The surface we are looking at belongs to an HTH merR-type domain-containing protein from Methylosinus. It has a helical stretch with exposed hydrophobic side chains, neighboring strands, and loops rich in acidic residues. A 94-residue minibinder covers it, mainly with its second and third helices.

Here is the target: MCLKEDRMTDQSETFPPRVICRVLDIPQGTLATWADRGYFANFDAAFAERGKARLFSRKDVLALALIKCASTYGVLTSEISSFAPMAAEAVLHYGPNIRELIIRQYEGESSATSIRYNDDVMADPPEADAVVTISLNLTHIFNKAMKALDQEVANRAASIKMETRLEEVDPTLTSISRVFKG

And here is the starting binder: RALEKIARIVRRYSDPSSRHGIHAGFFAVNIFRAAEKNLSKEAAMKRAKRYLKENRKDMDKLSPEEVEEIIEEILELAEEFKKKSRRRRRRRRR

In silico complex, binder last:
């Protein structure tokens, strides 16, 4: 008798690509390209069955929101995809205590990515060879994505309830529809 | 797949759900990605010192020996992935 039974381990907490594209405003072609390039290797949805839609968890949705934001502002998708699930996992565990993701590009080297908590003392200025620092506001990015996802879940629940009510109120309309073939 | 192996390495030194463990995880992934791009062991150690300096409070629970052990294991893993990459490139060309 555990939390597992009370929380329902249902499949409604996974989301197909169409929903992801709508909720996060990601073009379908872009999401498909990311899948083809293997950027979901560290996602809960990393292994999709052939011929079946890939199903993304809430953690995956947060990771995708981060990837979209970072990519929009010039971070290579291949680089951010390695860290995005880790960042999403960390925020889900620590909530409002995590403030930002820091990406630093050093001259002649690959970037380095770290996470900052709200109570971190700001580091000393970056080393003199740090050329670019990008700070991503994880709180804002993830809160926005969560709200959009929660609204989507609510909209789907409302649609199901409306369909059920219509069937209960007027089954005759269904019978008329079947007879009327045009 | 590589991240699962990296996480397994880090888990031996820190709780992966703790603040300390999360930073160690980011540290390990940074080293791995740099090593995949032909980073020498000497350069990896330099990057580690820089990361530790920038994140000192969250990484100070690892001893210098533990940090070096993590780096060595990550570099070994990166070599395995480099071998796979070289073998795949040869098959595609030939």
């Amino acid at each position: 008798m555990c939390l597992k039974e009370d929380r329902m381990t249902d499949q409604s907490e996974t989301f197909p690509p169409r929903v992801i594209c709508r909720v996060l405003d990601i073009p379908q072609g872009t999401l498909a390209t990311w899948a083809d390039r293997g950027y979901f290797a560290n996602f809960d949805a990393a292994f999709a069955e052939r011929g079946k839609a890939r199903l993304f968890s809430r953690k995956d949705v947060l990771a995708l929101a981060l990837i979209k934001c970072a990519s929009t502002y010039g971070v290579l998708t291949s680089e951010i995809s390695s860290f995005a699930p880790m960042a999403a996992e960390a925020v889900l565990h620590y909530g409002p205590n995590i403030r930002e993701l820091i990406i630093r590009q050093y001259e002649g080297e690959s970037s380095a990515t770290s996470i900052r908590y709200n109570d971190d003392v700001m580091a000393d200025p970056p080393e003199a060879d740090a050329v670019v620092t990008i700070s991503l506001n994880l709180t804002h990015i993830f809160n926005k994505a969560m709200k959009a996802l929660d609204q989507e879940v609510a909209n789907r629940a409302a649609s199901i309830k409306m369909e059920t009510r219509l069937e209960e109120v007027d089954p005759t309309l269904t019978s008329i529809s079947r007879v009327f073939k045009g | 797949r590589a991240l699962e192996k990296i996480a397994r390495i880090v888990r031996r030194y820190s709780d992966p759900s703790s603040r300390h463990g999360i930073h160690a995880g980011f540290f390990a992934v940074n080293i791995f990605r740099a090593a995949e791009k032909n980073l020498s062991k000497e350069a990896a150690m330099k990057r580690a010192k820089r990361y530790l300096k920038e994140n000192r409070k969250d990484m100070d629970k690892l001893s210098p020996e533990e940090v070096e052990e993590i780096i060595e294991e990550i570099l070994e893993l990166a070599e395995e992935f480099k071998k796979k990459s070289r073998r795949r490139r040869r098959r595609r060309r030939r």

Every structure and outcome is computed, not measured, with each sequence change judged by its predicted interface.

## Step 1: Positions 19, 53 and 54

We begin with three replacements in the binder: arginine 19 to proline, lysine 53 to arginine and glutamate 54 to valine. Predicted binding is stronger than for the starting design, so all three carry forward.

Near the start of helix 2, Arg19 forms salt bridges with the target's Asp119 and Asp120 and a backbone hydrogen bond to Tyr94. Proline gives these up but still rests against the target's Tyr94 and Tyr117. In helix 3, Arg53 only grazes the target's Glu127, lysine's former salt-bridge partner. Val54 trades a salt bridge with the target's Arg104 and a hydrogen bond to Tyr106 for simple contact with Arg104.

Elsewhere, the binder's Asn55 gains a hydrogen bond to the target's Ser114, and the binder's Asp58 no longer sits near the like charge of Asp120. This step alone cannot tell us which replacement helps.

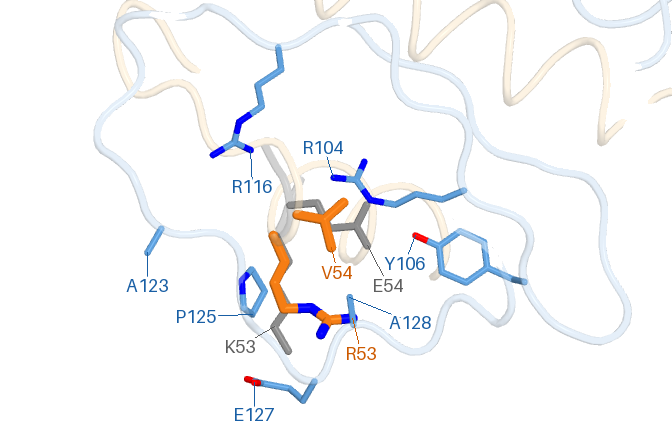
Glutamate 54 to valine and lysine 53 to arginine, with old side chains in gray, new ones in orange, and target residues including Arg104, Tyr106 and Glu127 in blue. In every panel, a dashed line is a polar contact in that particular model; the description keeps to bonds found in a majority of the models.

## Step 2: Position 19

Next comes proline 19 to asparagine, which scores far below the best design so far. Asparagine hydrogen bonds to the target's Tyr117 but loses touch with Tyr94. Proline's compact, nonpolar ring probably suits these aromatic neighbors better, and its rigidity may steady the beginning of the helix.

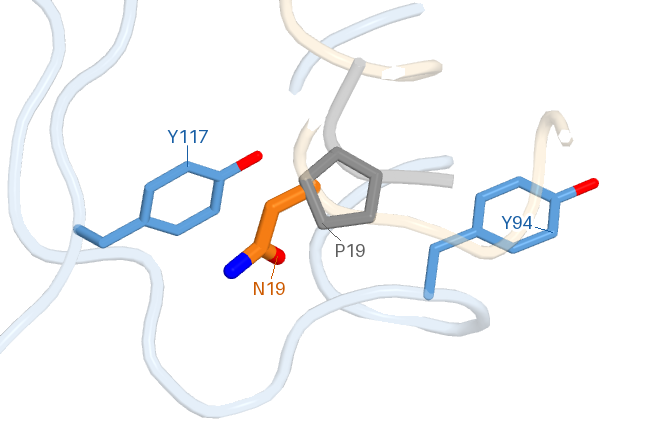
Proline 19 to asparagine, beside the target's Tyr94 and Tyr117.

## Step 3: Position 50

With arginine 50 to isoleucine, predicted binding is much weaker. From helix 3, Arg50 lies against the target's Tyr106 and makes a salt bridge with Glu109. Isoleucine is short, branched and uncharged, so it cannot do both jobs. The variant has no reliable placement on the target, so we can only infer that this loss is the cause.

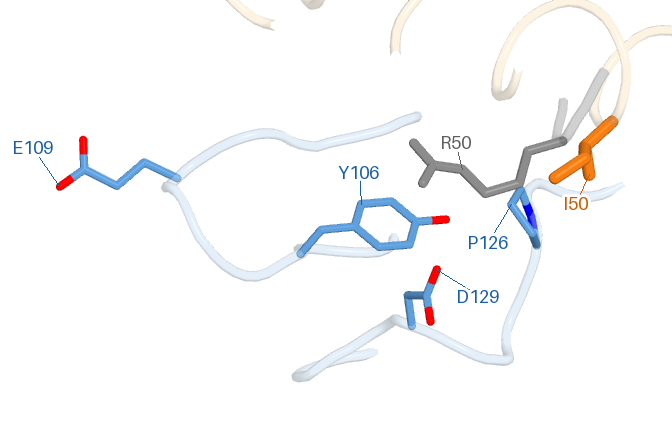
Arginine 50 to isoleucine, with the target's Tyr106 and Glu109.

## Step 4: Positions 26, 56 and 59

Now we combine phenylalanine 26 to tyrosine, arginine 56 to histidine and methionine 59 to alanine. The result falls far below the best design so far, and its binding position is uncertain.

Phe26, in helix 2, sits in a largely hydrophobic pocket formed by the target's Phe83, Met86, Ala87, Leu101, Thr113, Ser114 and Ile115. The binder's loop residues do much less: Arg56 brushes the target's Asp120, and Met59 has no consistent partner. Burying tyrosine's hydroxyl could be costly, but the loop replacements may also contribute.

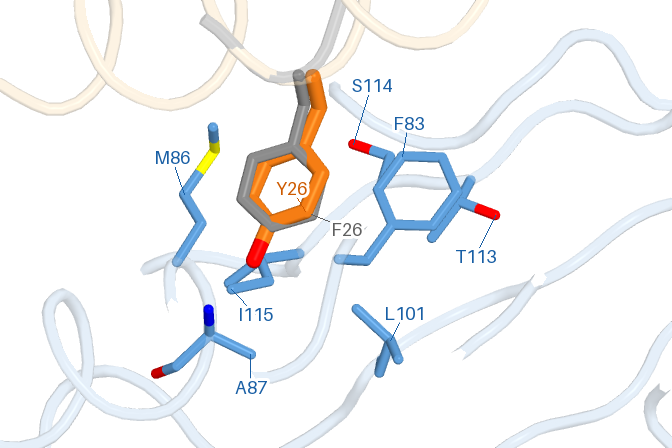
Phenylalanine 26 to tyrosine, among target residues including Phe83, Met86, Leu101 and Ile115.

## Step 5: Position 26

Phenylalanine 26 to leucine, on its own, makes predicted binding far weaker. No dependable arrangement of the complex emerges. Leucine is hydrophobic, but it is smaller and lacks the flat ring that reaches from the target's Phe83 across to Ile115. The pocket seems to need size and shape as well as a nonpolar surface.

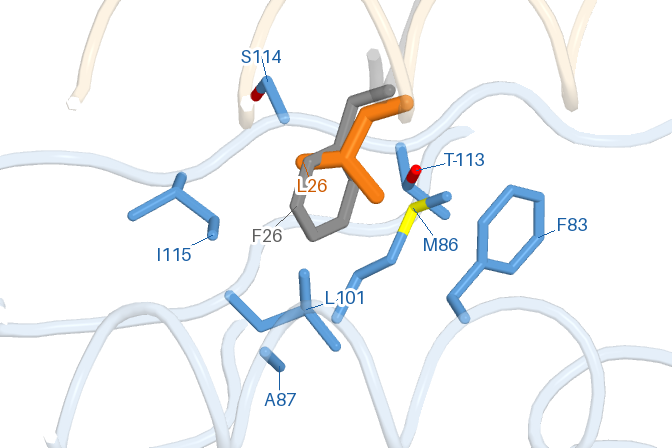
Arginine-free surroundings are not assumed here.

## Step 6: Position 50

Arginine 50 to methionine also scores far below the best design so far, and the binder's placement is again unresolved. Methionine keeps much of arginine's reach and flexibility, but has no charge to offer the target's Glu109. A long side chain is apparently not enough.

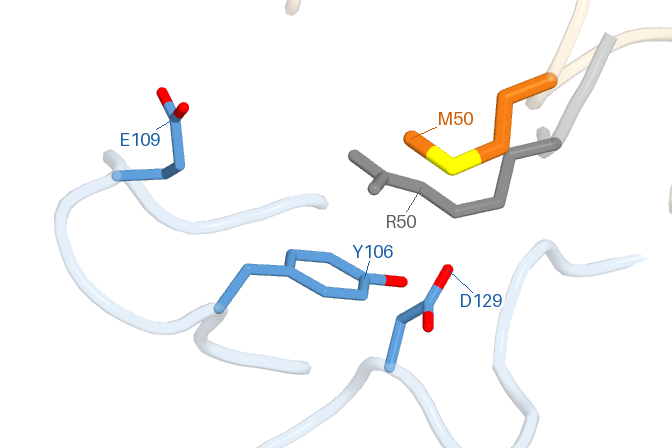
Arginine 50 to methionine, near the target's Tyr106, Glu109 and Asp129.

## Step 7: Position 26

For phenylalanine 26 to arginine, predicted binding is much weaker, with no trustworthy model of the contacts. Taking the ring's place would put a positive charge among the target's Phe83, Met86 and Leu101, which cannot compensate for it. That mismatch is a likely explanation.

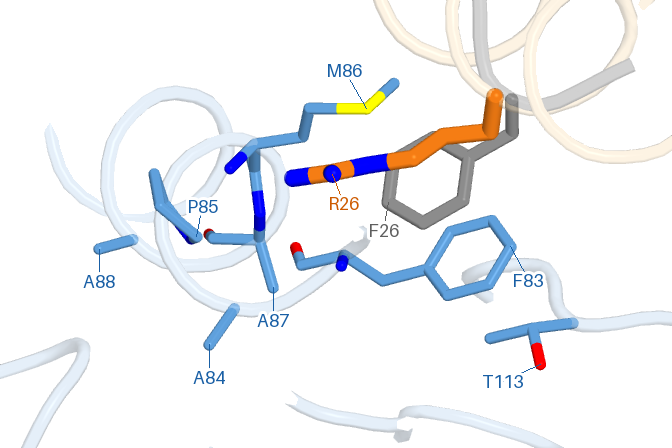
Phenylalanine 26 to arginine, with the variant laid onto the earlier design's pose beside the target's Phe83, Met86 and Ala87.

## Step 8: Position 50

Arginine 50 to proline lands far below the best design so far. The binder shifts, and Pro50 meets the target's Pro126 instead of Tyr106 and Glu109. The binder's His23 and Tyr51 find new contacts around the target's Ala123, while its Arg33, Arg47 and Tyr51 lose their close fit with Ser82, Glu109 and Ser114, respectively. Besides removing the charge, a proline inside helix 3 may disturb the backbone.

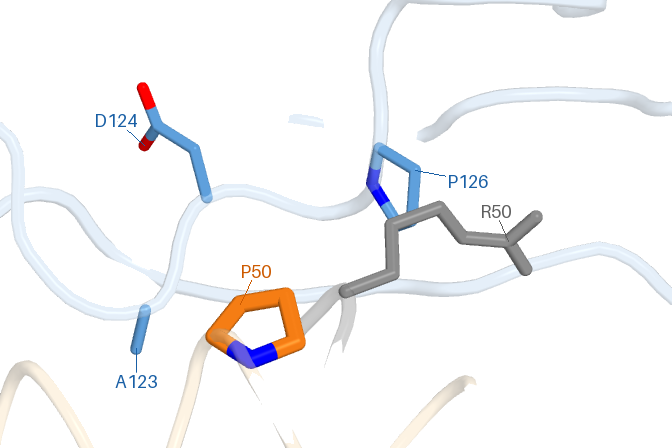
Arginine 50 to proline, with the old binder laid onto the new pose near the target's Ala123, Asp124 and Pro126.

## Step 9: Positions 3, 50 and 56

Here we make leucine 3 to alanine, arginine 50 to glutamate and arginine 56 to glutamine. Together they leave predicted binding far weaker.

Ala3, in helix 1, still touches the target's Asn42, while Gln56 loses the faint contact with Asp120. The binder shifts, leaving Glu50 against the target's Pro126, and the binder's Arg47 lets go of Ser110 and fits less closely against Glu109. Reversing a charge beside an acidic loop is a plausible cause, though it is not tested separately.

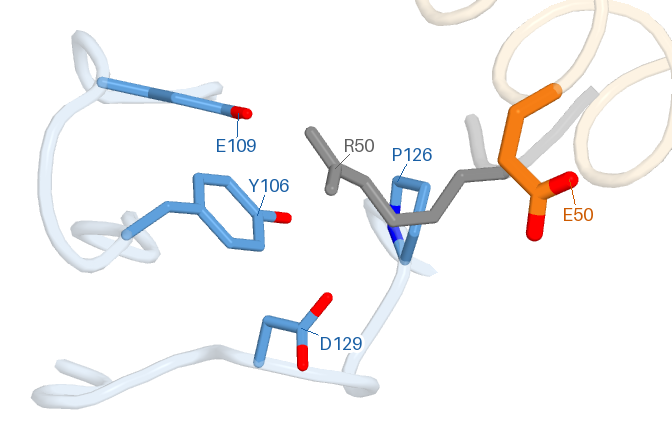
Arginine 50 to glutamate, with the target's Tyr106, Glu109, Pro126 and Asp129.

## Step 10: Positions 23, 30 and 50

This step brings histidine 23 to arginine, asparagine 30 to aspartate and arginine 50 to lysine. The combination scores far below the best design so far.

In helix 2, Arg23 keeps histidine's contact with the target's Tyr117 and adds a salt bridge to Asp120. Asp30 retains Ala112 but loses Phe83 and the hydrogen bond to the backbone of Thr113, perhaps because aspartate lacks asparagine's side-chain donor. Lys50 stays positive, yet leaves the target's Tyr106 and Glu109 for Glu127 and Asp129. The binder's Arg47 and Tyr51 lose contacts too. We cannot assign the drop to one replacement, but the new salt bridges do not rescue the design.

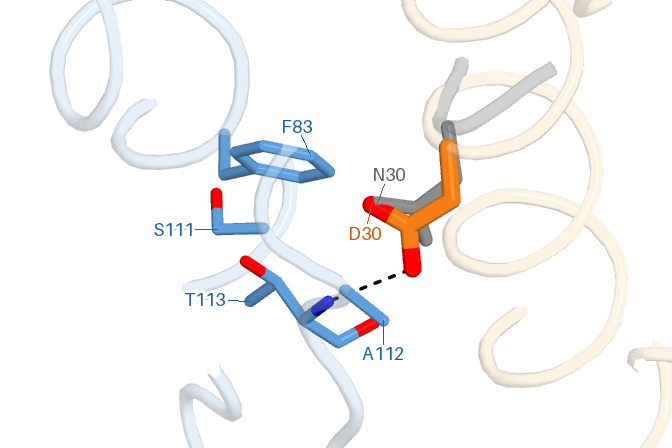
Asparagine 30 to aspartate, beside the target's Phe83, Ala112 and Thr113.

## Step 11: Position 1

At the binder's amino terminus we try arginine 1 to methionine. Predicted binding is stronger, and this becomes the best design so far. Arginine only skims the target's Asn42, and methionine has no lasting contact at all, so the contacts do not explain the gain.

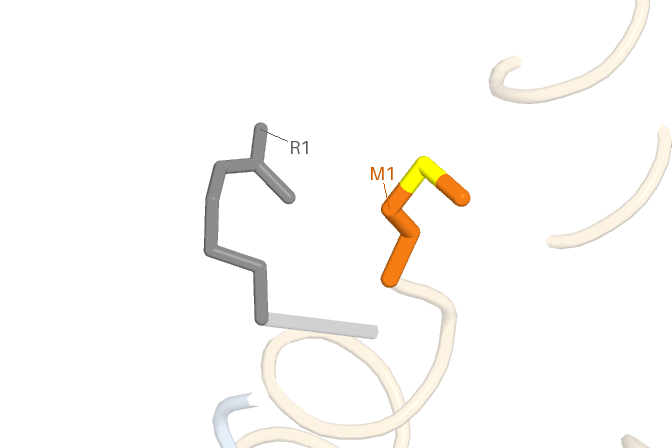
Arginine 1 to methionine, with the old binder laid onto the new pose and no target residue close enough to draw.

## Step 12: Position 54

Valine 54 to glutamate restores the starting residue, and it scores below the best design so far. Valine nestles against the target's Arg104 and Ala128. Glutamate recovers the salt bridge with Arg104 and the hydrogen bond to Tyr106, and also bonds to the backbone of Glu127. But it brings its negative charge close to that of Glu127. Repulsion, plus the cost of shedding water, may outweigh the extra bonds, which suggests that valine contributes to the gain in step 1.

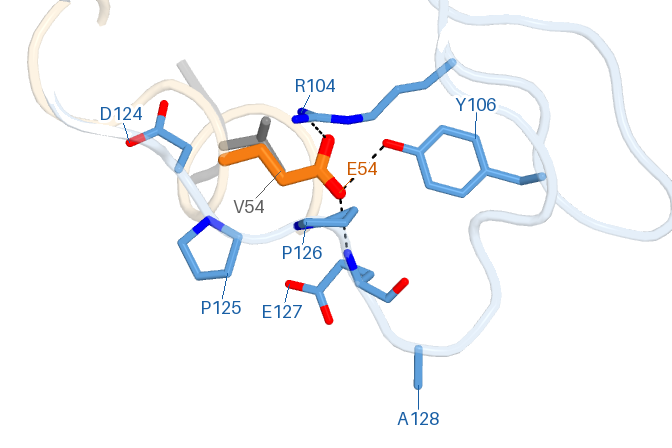
Valine 54 to glutamate, among the target's Arg104, Tyr106, Glu127 and Ala128.

## Step 13: Position 55

Predicted binding is far weaker with asparagine 55 to histidine, in the loop after helix 3. Histidine keeps the hydrogen bond to the target's Ser114 and also leans against that residue. However, the binder's Val54 comes away from Arg104 and Ala128, and its Lys57 from Asp120. The bulkier ring may preserve its own bond while displacing its neighbors.

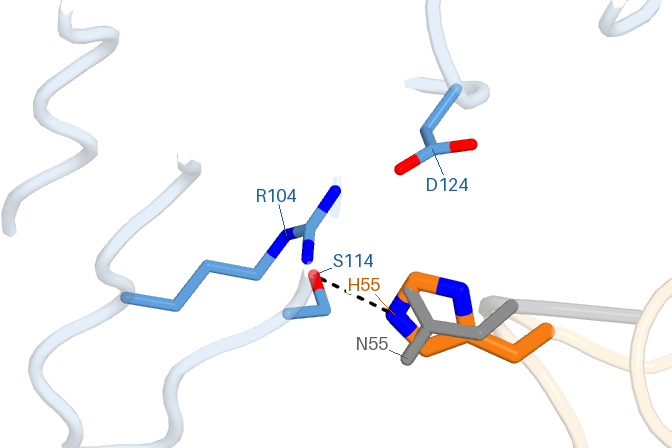
Asparagine 55 to histidine, with the target's Arg104, Ser114 and Asp124.

## Step 14: Position 23

Histidine 23 to lysine scores above the best design so far, and we keep it. Lysine maintains histidine's contacts with the target's Ile115 and Tyr117 and adds a salt bridge to Asp120. The binder's Pro19 gains a backbone hydrogen bond to Tyr117, while its Lys57 leaves Asp120. Lysine probably fits because its carbon chain covers nonpolar surface while its tip reaches the acid. Arginine makes the same bridge in step 10, but the accompanying replacements prevent a fair comparison.

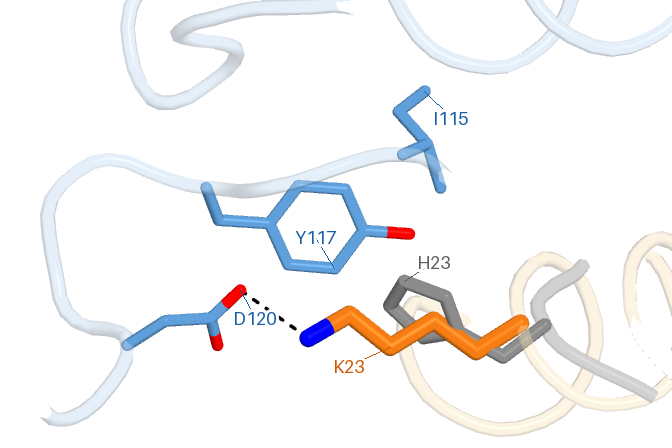
Histidine 23 to lysine, beside the target's Ile115, Tyr117 and Asp120.

## Step 15: Position 51

Tyrosine 51 to phenylalanine gives weaker predicted binding. From helix 3, Tyr51 hydrogen bonds to the backbone of the target's Thr113 and lies against Ser114. Without the hydroxyl, the ring contacts Ala112 instead. The binder's Arg53 also loses a salt bridge it has by now formed with Glu127, and Val54 parts from Arg104. The hydroxyl appears to help hold this helix in place.

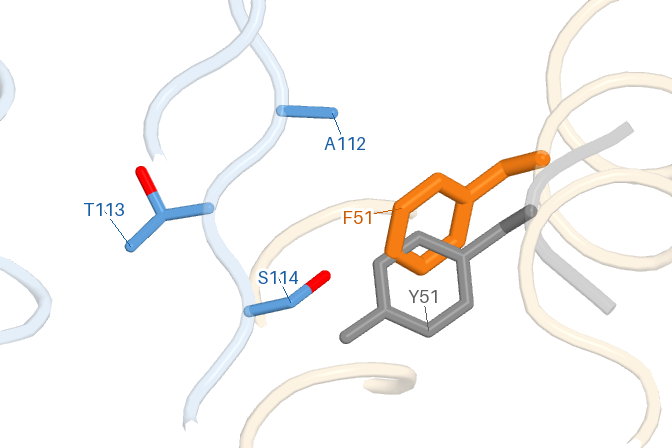
Tyrosine 51 to phenylalanine, with the target's Ala112, Thr113 and Ser114.

## Step 16: Position 17

With serine 17 to valine, predicted binding is essentially unchanged, so serine stays. In the loop before helix 2, serine has no regular target partner, whereas valine touches the target's Glu89 and His93. Extra contact with this polar edge seems to add little.

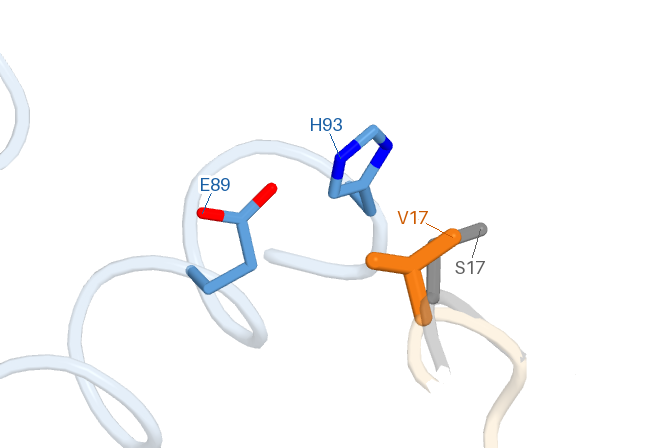
Serine 17 to valine, near the target's Glu89 and His93.

## What this target asks of a binder

The overall best is the design from step 14, carrying Met1, Pro19, Lys23, Arg53 and Val54. It scores far above the starting design, and its interface is predicted with confidence.

Its sequence is: MALEKIARIVRRYSDPSSPHGIKAGFFAVNIFRAAEKNLSKEAAMKRAKRYLRVNRKDMDKLSPEEVEEIIEEILELAEEFKKKSRRRRRRRRR

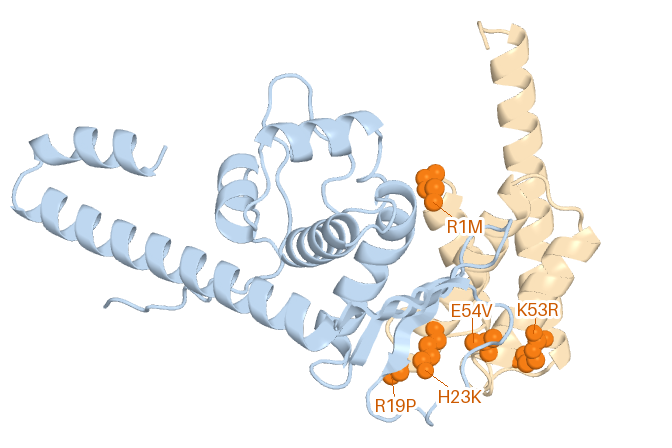
The whole final complex, with the target in pale blue, the binder in pale orange, and side chains that differ from the start as orange spheres.

On helix 2, the predictions favor phenylalanine at binder position 26, filling the pocket between the target's Phe83 and Ile115. They favor proline at 19 against the target's tyrosines, and lysine at 23 reaching Asp120. The binder's Asn30 and Arg33 supply hydrogen bonds to Thr113 and Ser82, though neither is tested alone.

On and just beyond helix 3, they favor arginine at 50 for the target's Tyr106 and Glu109, tyrosine's hydroxyl at 51, a small nonpolar valine at 54, and a compact asparagine at 55 for Ser114. Methionine is preferred at position 1, for reasons the contacts leave open.

The predictions argue against a smaller or charged residue at 26, losing the arginine at 50, an acid at 54 beside the target's Glu127, and a bulky ring at 55. A new hydrogen bond or salt bridge seems worth having mainly when the surrounding fit survives.